Mutating a minibinder against Nodulation protein L

The target is Nodulation protein L, or possibly one domain of it, and the binder is a 72-residue minibinder with three helices.

Target sequence: MKKESKSNKKKLITKLSARSTPAPTTNRDIFTRDLEGELVDMNDPECEKILAVIRETIKLTHKFNSGAHSPKKSRKLFSKIIGQKLDDKSWIIPPFYVDFGKNIRVGKNFFMNQACTFMDRGGITIGDDVFIAPKVCLTTINHDFDPYNRQATFCKPIVIGNRVWIGINVTICPGVTIGDNAIIAAGSVVTKDVPENAIVGGNPARVLKMLEFE

Starting binder sequence: SSSSDDDLGDEEADLAAMIEVAARHLPLRREVAKQLDGLSAEEQDLILNGDGDPYWAELLRRAAEVEAAEQS

The site consists mostly of target loops. It runs from Pro71 and Trp91, across the aromatic side chains of Phe111, Phe131 and Trp165, to a strand carrying Arg206, Leu208 and Lys209. All structures and binding effects here are computed, and none has been tested by experiment. Mutations are always in the binder, and each design is built on and compared with the current lead, initially the starting sequence.

Design 1. Asparagine in place of Asp14, glutamine in place of His25 and Ala57, and alanine in place of Gln71 are together predicted to destabilize the complex severely. In the lead, Asp14 lies against the target's Ser70 and Pro71, and His25 against its Phe131 and Trp165; the other positions, in helix 3, make no lasting contact. The variant has no reliable placement, and no single mutation can be blamed.

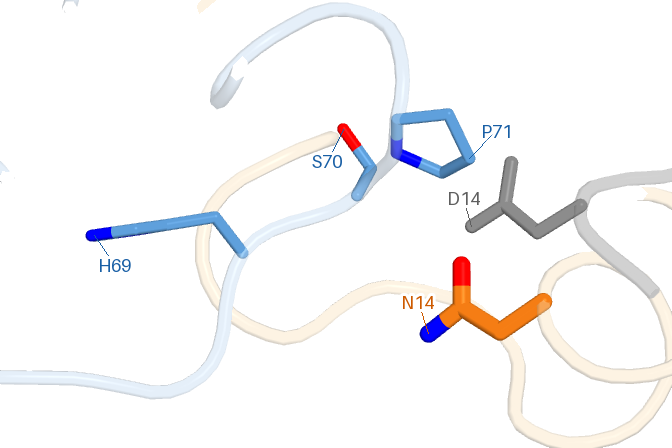
Asparagine in place of Asp14 near the target's His69, Ser70 and Pro71, with the old side chain gray, the new one orange and target residues blue. Throughout, dashed lines are the polar contacts of just the one model drawn; a bond that most other predictions lack is treated as absent in the text.

Design 2. Leucine replaces Arg24, valine Leu28, methionine Ile47 and threonine Trp56, and the complex is predicted to be far less stable. Leucine cannot make Arg24's hydrogen bond to the backbone of the target's Lys89. The other original residues cover nonpolar target surface: Leu28 at Trp165 and Phe213, Ile47 at Ile199, and Trp56 at Phe111 and Phe131. With the binding mode uncertain, their contributions cannot be separated.

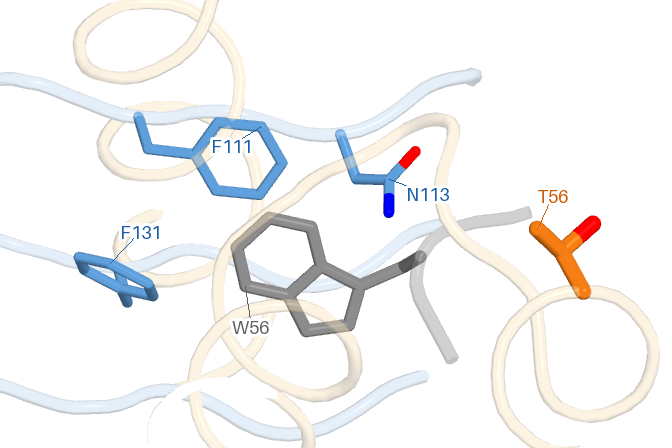
Threonine in place of Trp56, overlaid on the earlier design's pose, with the target's Phe111, Asn113 and Phe131.

Design 3. Lysine in place of Leu46, in helix 2, is predicted to destabilize the complex. The backbone hydrogen bond to the target's Ala186 survives, but side-chain packing there goes, as does binder Val32's contact with target Trp165. A flexible, charged side chain probably covers this small nonpolar spot less well.

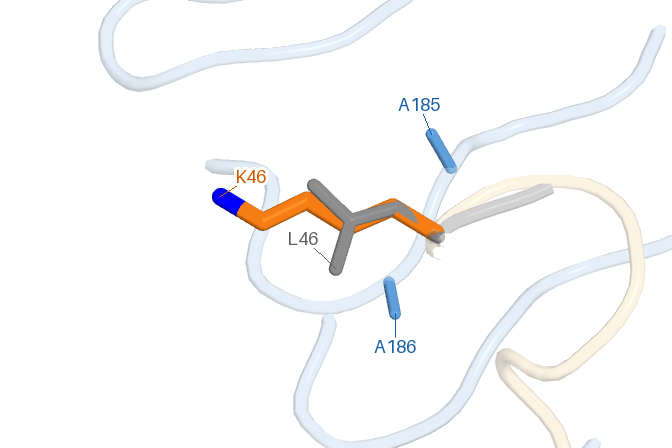
Lysine in place of Leu46, with the target's Ala185 and Ala186.

Design 4. With glutamate in place of Leu39, the predicted destabilization is large. Leu39 sits in the loop between helices 1 and 2 and rests on the target's Leu208. The variant cannot be placed with confidence, which suggests that this hydrophobic pairing helps hold the loop down.

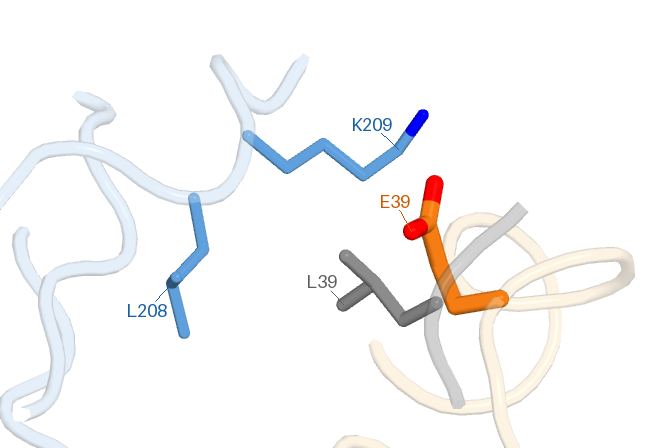
Glutamate in place of Leu39, with the target's Leu208 and Lys209.

Design 5. Serine in place of Arg24, isoleucine in place of Leu28, alanine in place of Glu31 and threonine in place of Val32 are predicted to destabilize the complex greatly. This face of helix 1 normally reaches the target's Lys89, Trp165, Ile183 and Phe213. Shorter side chains and a hydroxyl at the formerly nonpolar position 32 may fit it poorly, but there is no dependable pose to show which change matters.

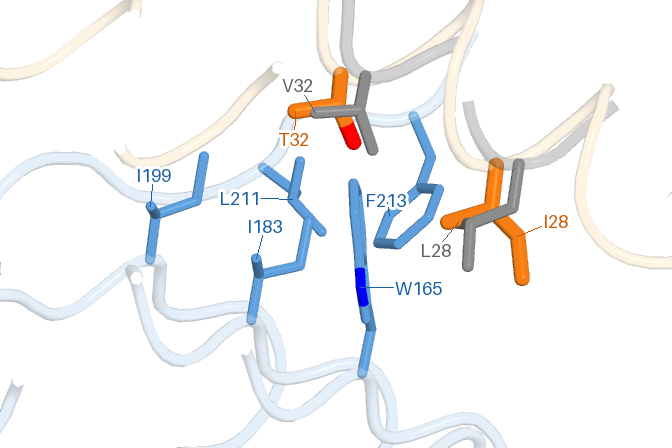
Threonine in place of Val32 and isoleucine in place of Leu28, with the target's Trp165, Ile183, Ile199, Leu211 and Phe213.

Design 6. Proline replaces His25, methionine Leu28, serine Gly50 and histidine Tyr55, for a steep predicted loss of stability. In the lead, Gly50 hydrogen-bonds backbone to backbone with the target's Ile168, and Tyr55 lies on its Trp91. Proline could disrupt helix 1, and serine could strain the loop at position 50. Both remain conjectures, since the model finds no convincing arrangement.

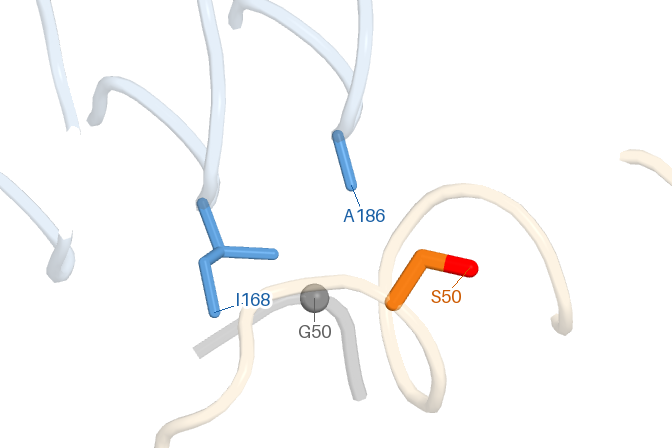
Serine in place of Gly50, with the target's Ile168 and Ala186.

Design 7. Phenylalanine in place of Asp53 is predicted to destabilize the complex strongly. Asp53, in the loop before helix 3, hydrogen-bonds to the target's Asn113. A bulky ring cannot supply that bond and may crowd the spot, which could explain why the variant has no well-defined position.

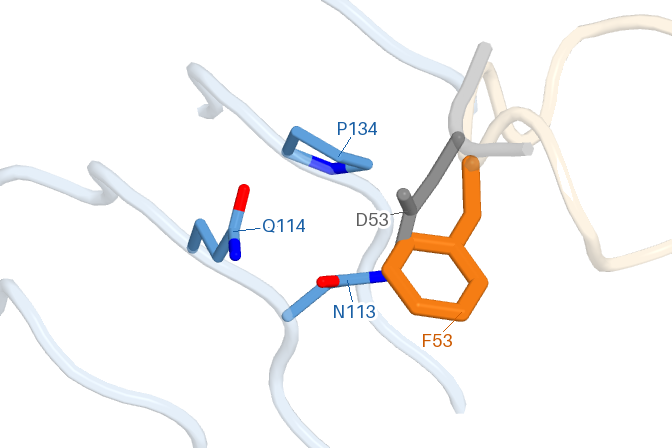
Phenylalanine in place of Asp53, with the target's Asn113, Gln114 and Pro134.

Design 8. Glycine in place of Leu39 leaves the complex far less stable in the prediction. No side chain remains to meet the target's Leu208, and the pose is again unresolved. Because glycine is uncharged, the loss of leucine's nonpolar bulk is the simplest explanation shared with design 4.

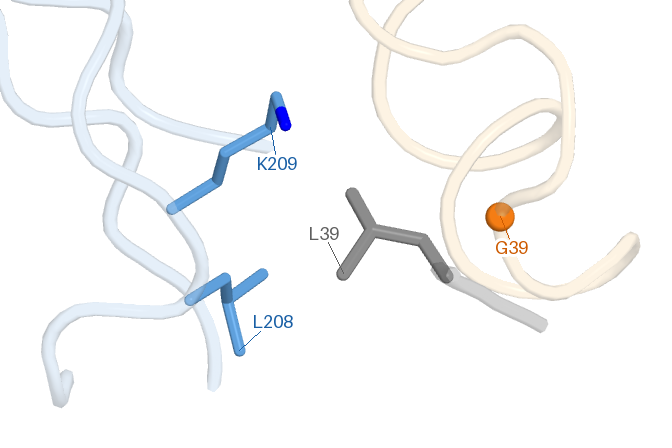
Glycine in place of Leu39, with the target's Leu208 and Lys209.

Design 9. Glutamate in place of Met18, in helix 1, is predicted to stabilize the complex, and this design becomes the current lead. Methionine touches the target's Pro71 and Trp91, whereas glutamate keeps only Trp91 and forms no new salt bridge or hydrogen bond. The contacts do not explain the gain.

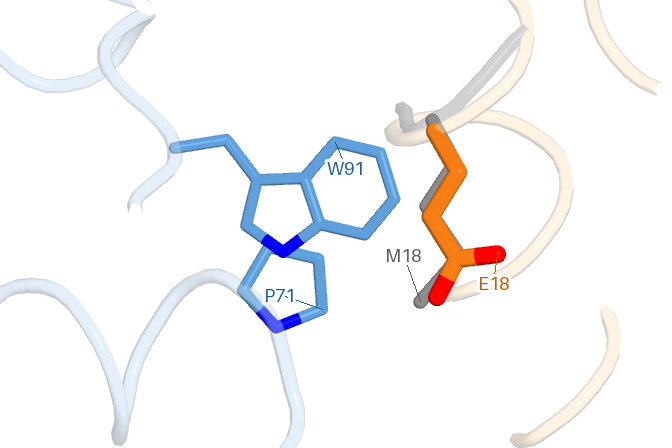
Glutamate in place of Met18, with the target's Pro71 and Trp91.

Design 10. Alanine in place of Leu39 brings a large predicted destabilization. In the current lead, leucine lies against the target's Leu208 and Lys209; alanine holds neither. Binder Asp37 also loses its backbone hydrogen bond to target Lys209, and binder Glu43 its contact with Leu208. Leucine thus appears to seat the surrounding segment as well as itself.

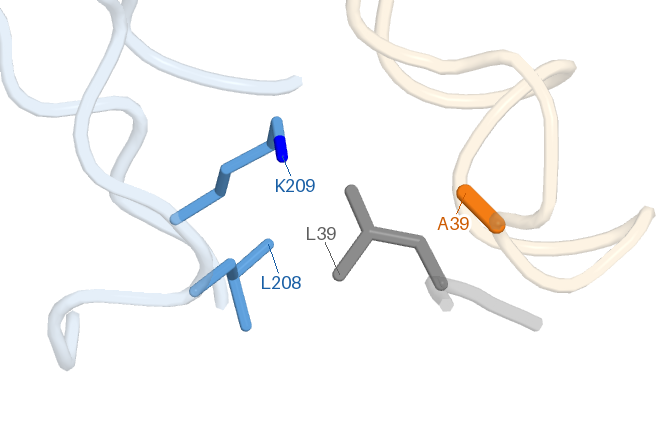
Alanine in place of Leu39, with the target's Leu208 and Lys209.

Design 11. Glutamine in place of Arg29, in helix 1, is predicted to destabilize the complex sharply. Arginine lies against the target's Trp165, where a long, positively charged side chain can interact favorably with the ring. Shorter, neutral glutamine may be unable to do the same, though the modeled pose is too uncertain to confirm it.

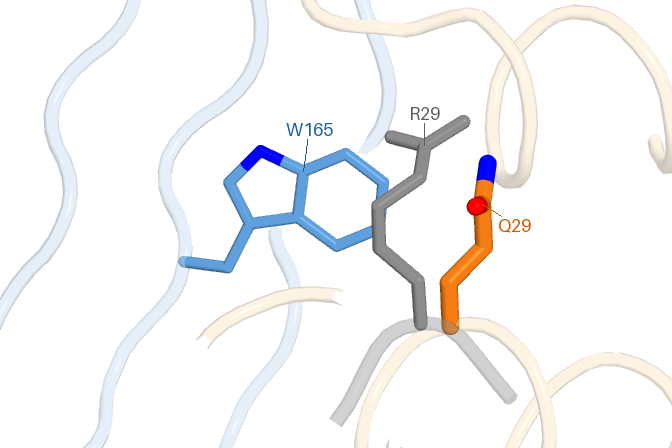
Glutamine in place of Arg29, with the target's Trp165.

Design 12. Phenylalanine in place of Ala17 is predicted to stabilize the complex and joins Glu18 in the current lead. From helix 1, alanine only grazes the target's Pro71, while the ring nestles against Pro71, Lys89 and Trp91. Filling this space probably outweighs the contact that binder Asp14 loses with target Ser70.

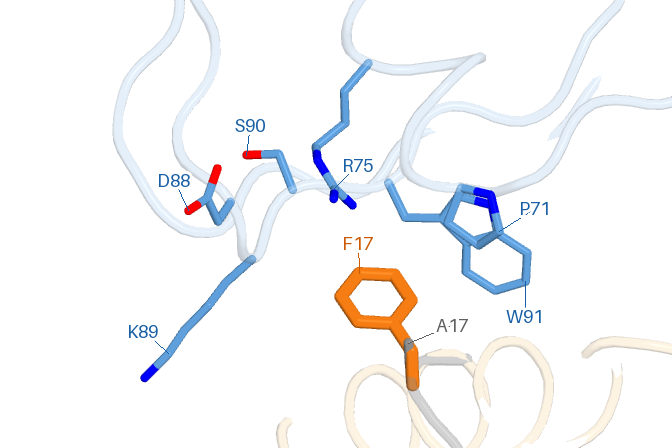
Phenylalanine in place of Ala17, with the target's Pro71, Arg75, Asp88, Lys89, Ser90 and Trp91.

Design 13. Lysine replaces Arg24, glutamate Asp37, valine Leu46 and glycine Ile47, and a major destabilization is predicted. Lys24 bonds to the target's Asn109 instead of its Lys89 backbone, and Glu37 loses both the hydrogen bond and the salt bridge to target Lys209. Val46 keeps the backbone bond to target Ala186 but leans on Ala185, while Gly47 gives up target Ile199.

Elsewhere, binder Glu31, Leu39 and Gly50 part from target Phe213, Leu208 and Ile168, respectively. New contacts, such as binder Leu48 with target Ile183, apparently do not compensate. Even conservative swaps can accompany broad rearrangement, though none is isolated here.

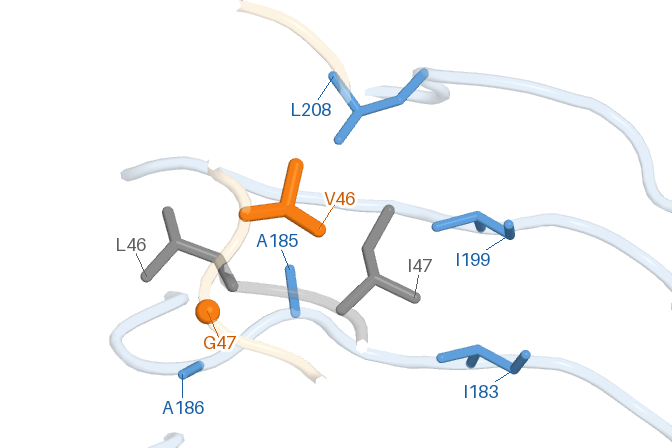
Valine in place of Leu46 and glycine in place of Ile47, with the target's Ile183, Ala185, Ala186, Ile199 and Leu208.

Design 14. Phenylalanine in place of Trp56, in helix 3, leaves predicted stability essentially unchanged, and the lead keeps tryptophan. Either ring meets the target's Phe111 and Phe131, so tryptophan's extra size seems unnecessary.

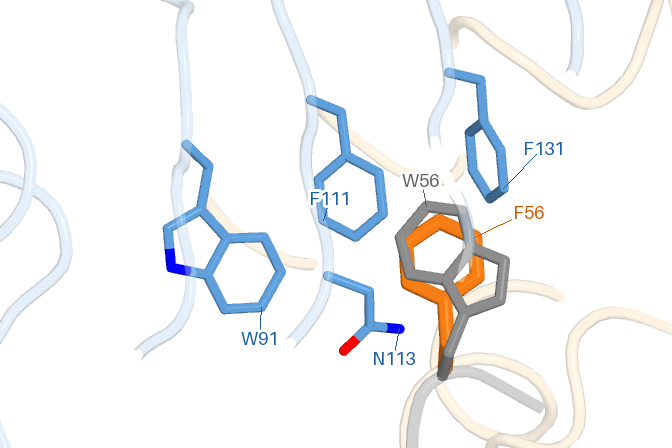
Phenylalanine in place of Trp56, with the target's Trp91, Phe111, Asn113 and Phe131.

Design 15. Tyrosine in place of Asp7, glutamine in place of His25, phenylalanine in place of Leu28 and isoleucine in place of Trp56 are together predicted to stabilize the complex. All four pass into the current lead. Position 7, in the opening loop, trades a salt bridge with the target's Lys73 for contact with its Ala68. Gln25 keeps target Phe131 but not Trp165, and Ile56 keeps target Phe111 and Phe131.

Where Leu28 touches only the target's Trp165 in the preceding lead, Phe28 also reaches Asn181, Ile183 and Phe213. Binder Asp51 gains packing against Trp165 as binder Val32 loses it. The ring's wider coverage is a plausible source of the gain, but credit belongs to the set. Gln25 also appears in design 1, so it is tolerable in at least some company.

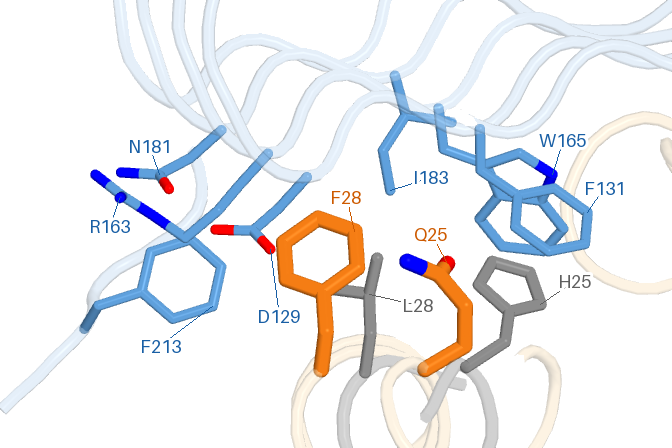
Phenylalanine in place of Leu28 and glutamine in place of His25, with the target's Asp129, Phe131, Arg163, Trp165, Asn181, Ile183 and Phe213.

Design 16. Asparagine in place of Phe17 is predicted to destabilize the complex heavily. The ring's contacts with the target's Pro71, Lys89 and Trp91 give way to a faint brush with its Arg75, and the distant salt bridge from binder Asp37 to target Lys209 disappears. As in design 12, the position seems to favor nonpolar bulk.

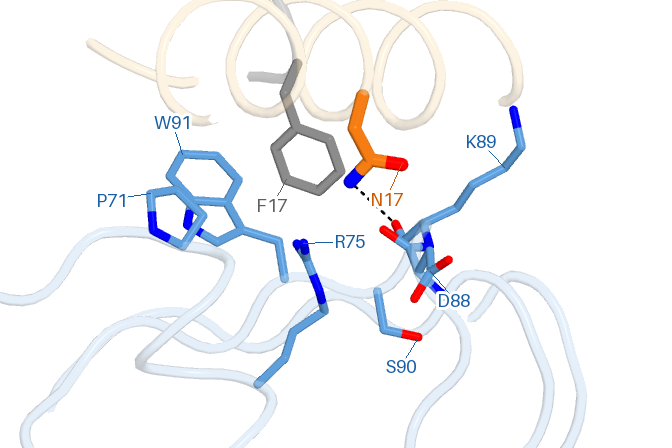
Asparagine in place of Phe17, with the target's Pro71, Arg75, Asp88, Lys89, Ser90 and Trp91.

Design 17. Asparagine replaces Gln35, threonine Gly50, proline Asp51 and methionine Ile56, giving a much less stable predicted complex. Asn35 preserves the contacts with the target's Lys209, Leu211 and Glu212, and Met56 those with its Phe111 and Phe131. Thr50 and Pro51, however, lose the hydrogen bonds to target Ile168 and Trp165. The loop is the likeliest cause, and new contacts from binder Arg24 to target Asn109 and binder Val32 to Trp165 do not appear to offset it.

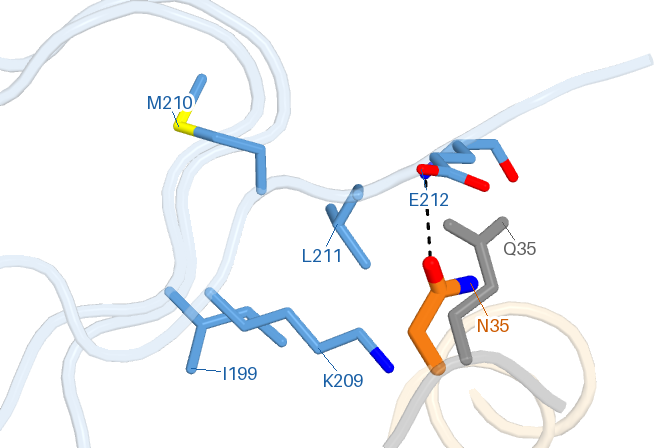
Asparagine in place of Gln35, with the target's Ile199, Lys209, Met210, Leu211 and Glu212.

Design 15 is the best overall, carrying Tyr7, Phe17, Glu18, Gln25, Phe28 and Ile56. Its interface is modeled with confidence, and its complex is predicted to be far more stable than the starting one.

Final binder sequence: SSSSDDYLGDEEADLAFEIEVAARQLPFRREVAKQLDGLSAEEQDLILNGDGDPYIAELLRRAAEVEAAEQS

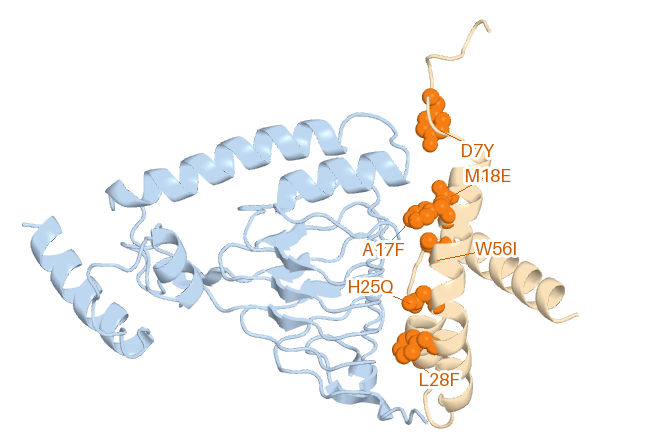
The whole final complex, with the target pale blue, the binder pale orange and side chains that differ from the start as orange spheres.

The predictions favor a binder that covers this target's nonpolar patches while keeping its polar anchors. Single mutations support a large ring at binder position 17 against the target's Pro71 and Trp91, leucine at 39 against Leu208, leucine over lysine at 46 against Ala186, arginine at 29 against Trp165, and aspartate at 53 for the bond to Asn113. Glutamate is preferred to methionine at 18, for unclear reasons. Position 56 accepts several hydrophobic side chains against the target's Phe111 and Phe131.

Combined mutations give weaker support to phenylalanine at binder position 28, beside the target's Trp165 and Phe213, and to keeping binder Arg24, Asp37, Ile47, Gly50 and Asp51. The predictions argue against small or polar residues at 17 and 39, a bulky ring at 53, and loop changes that give up hydrogen bonds to the target's Trp165, Ile168 or Lys209.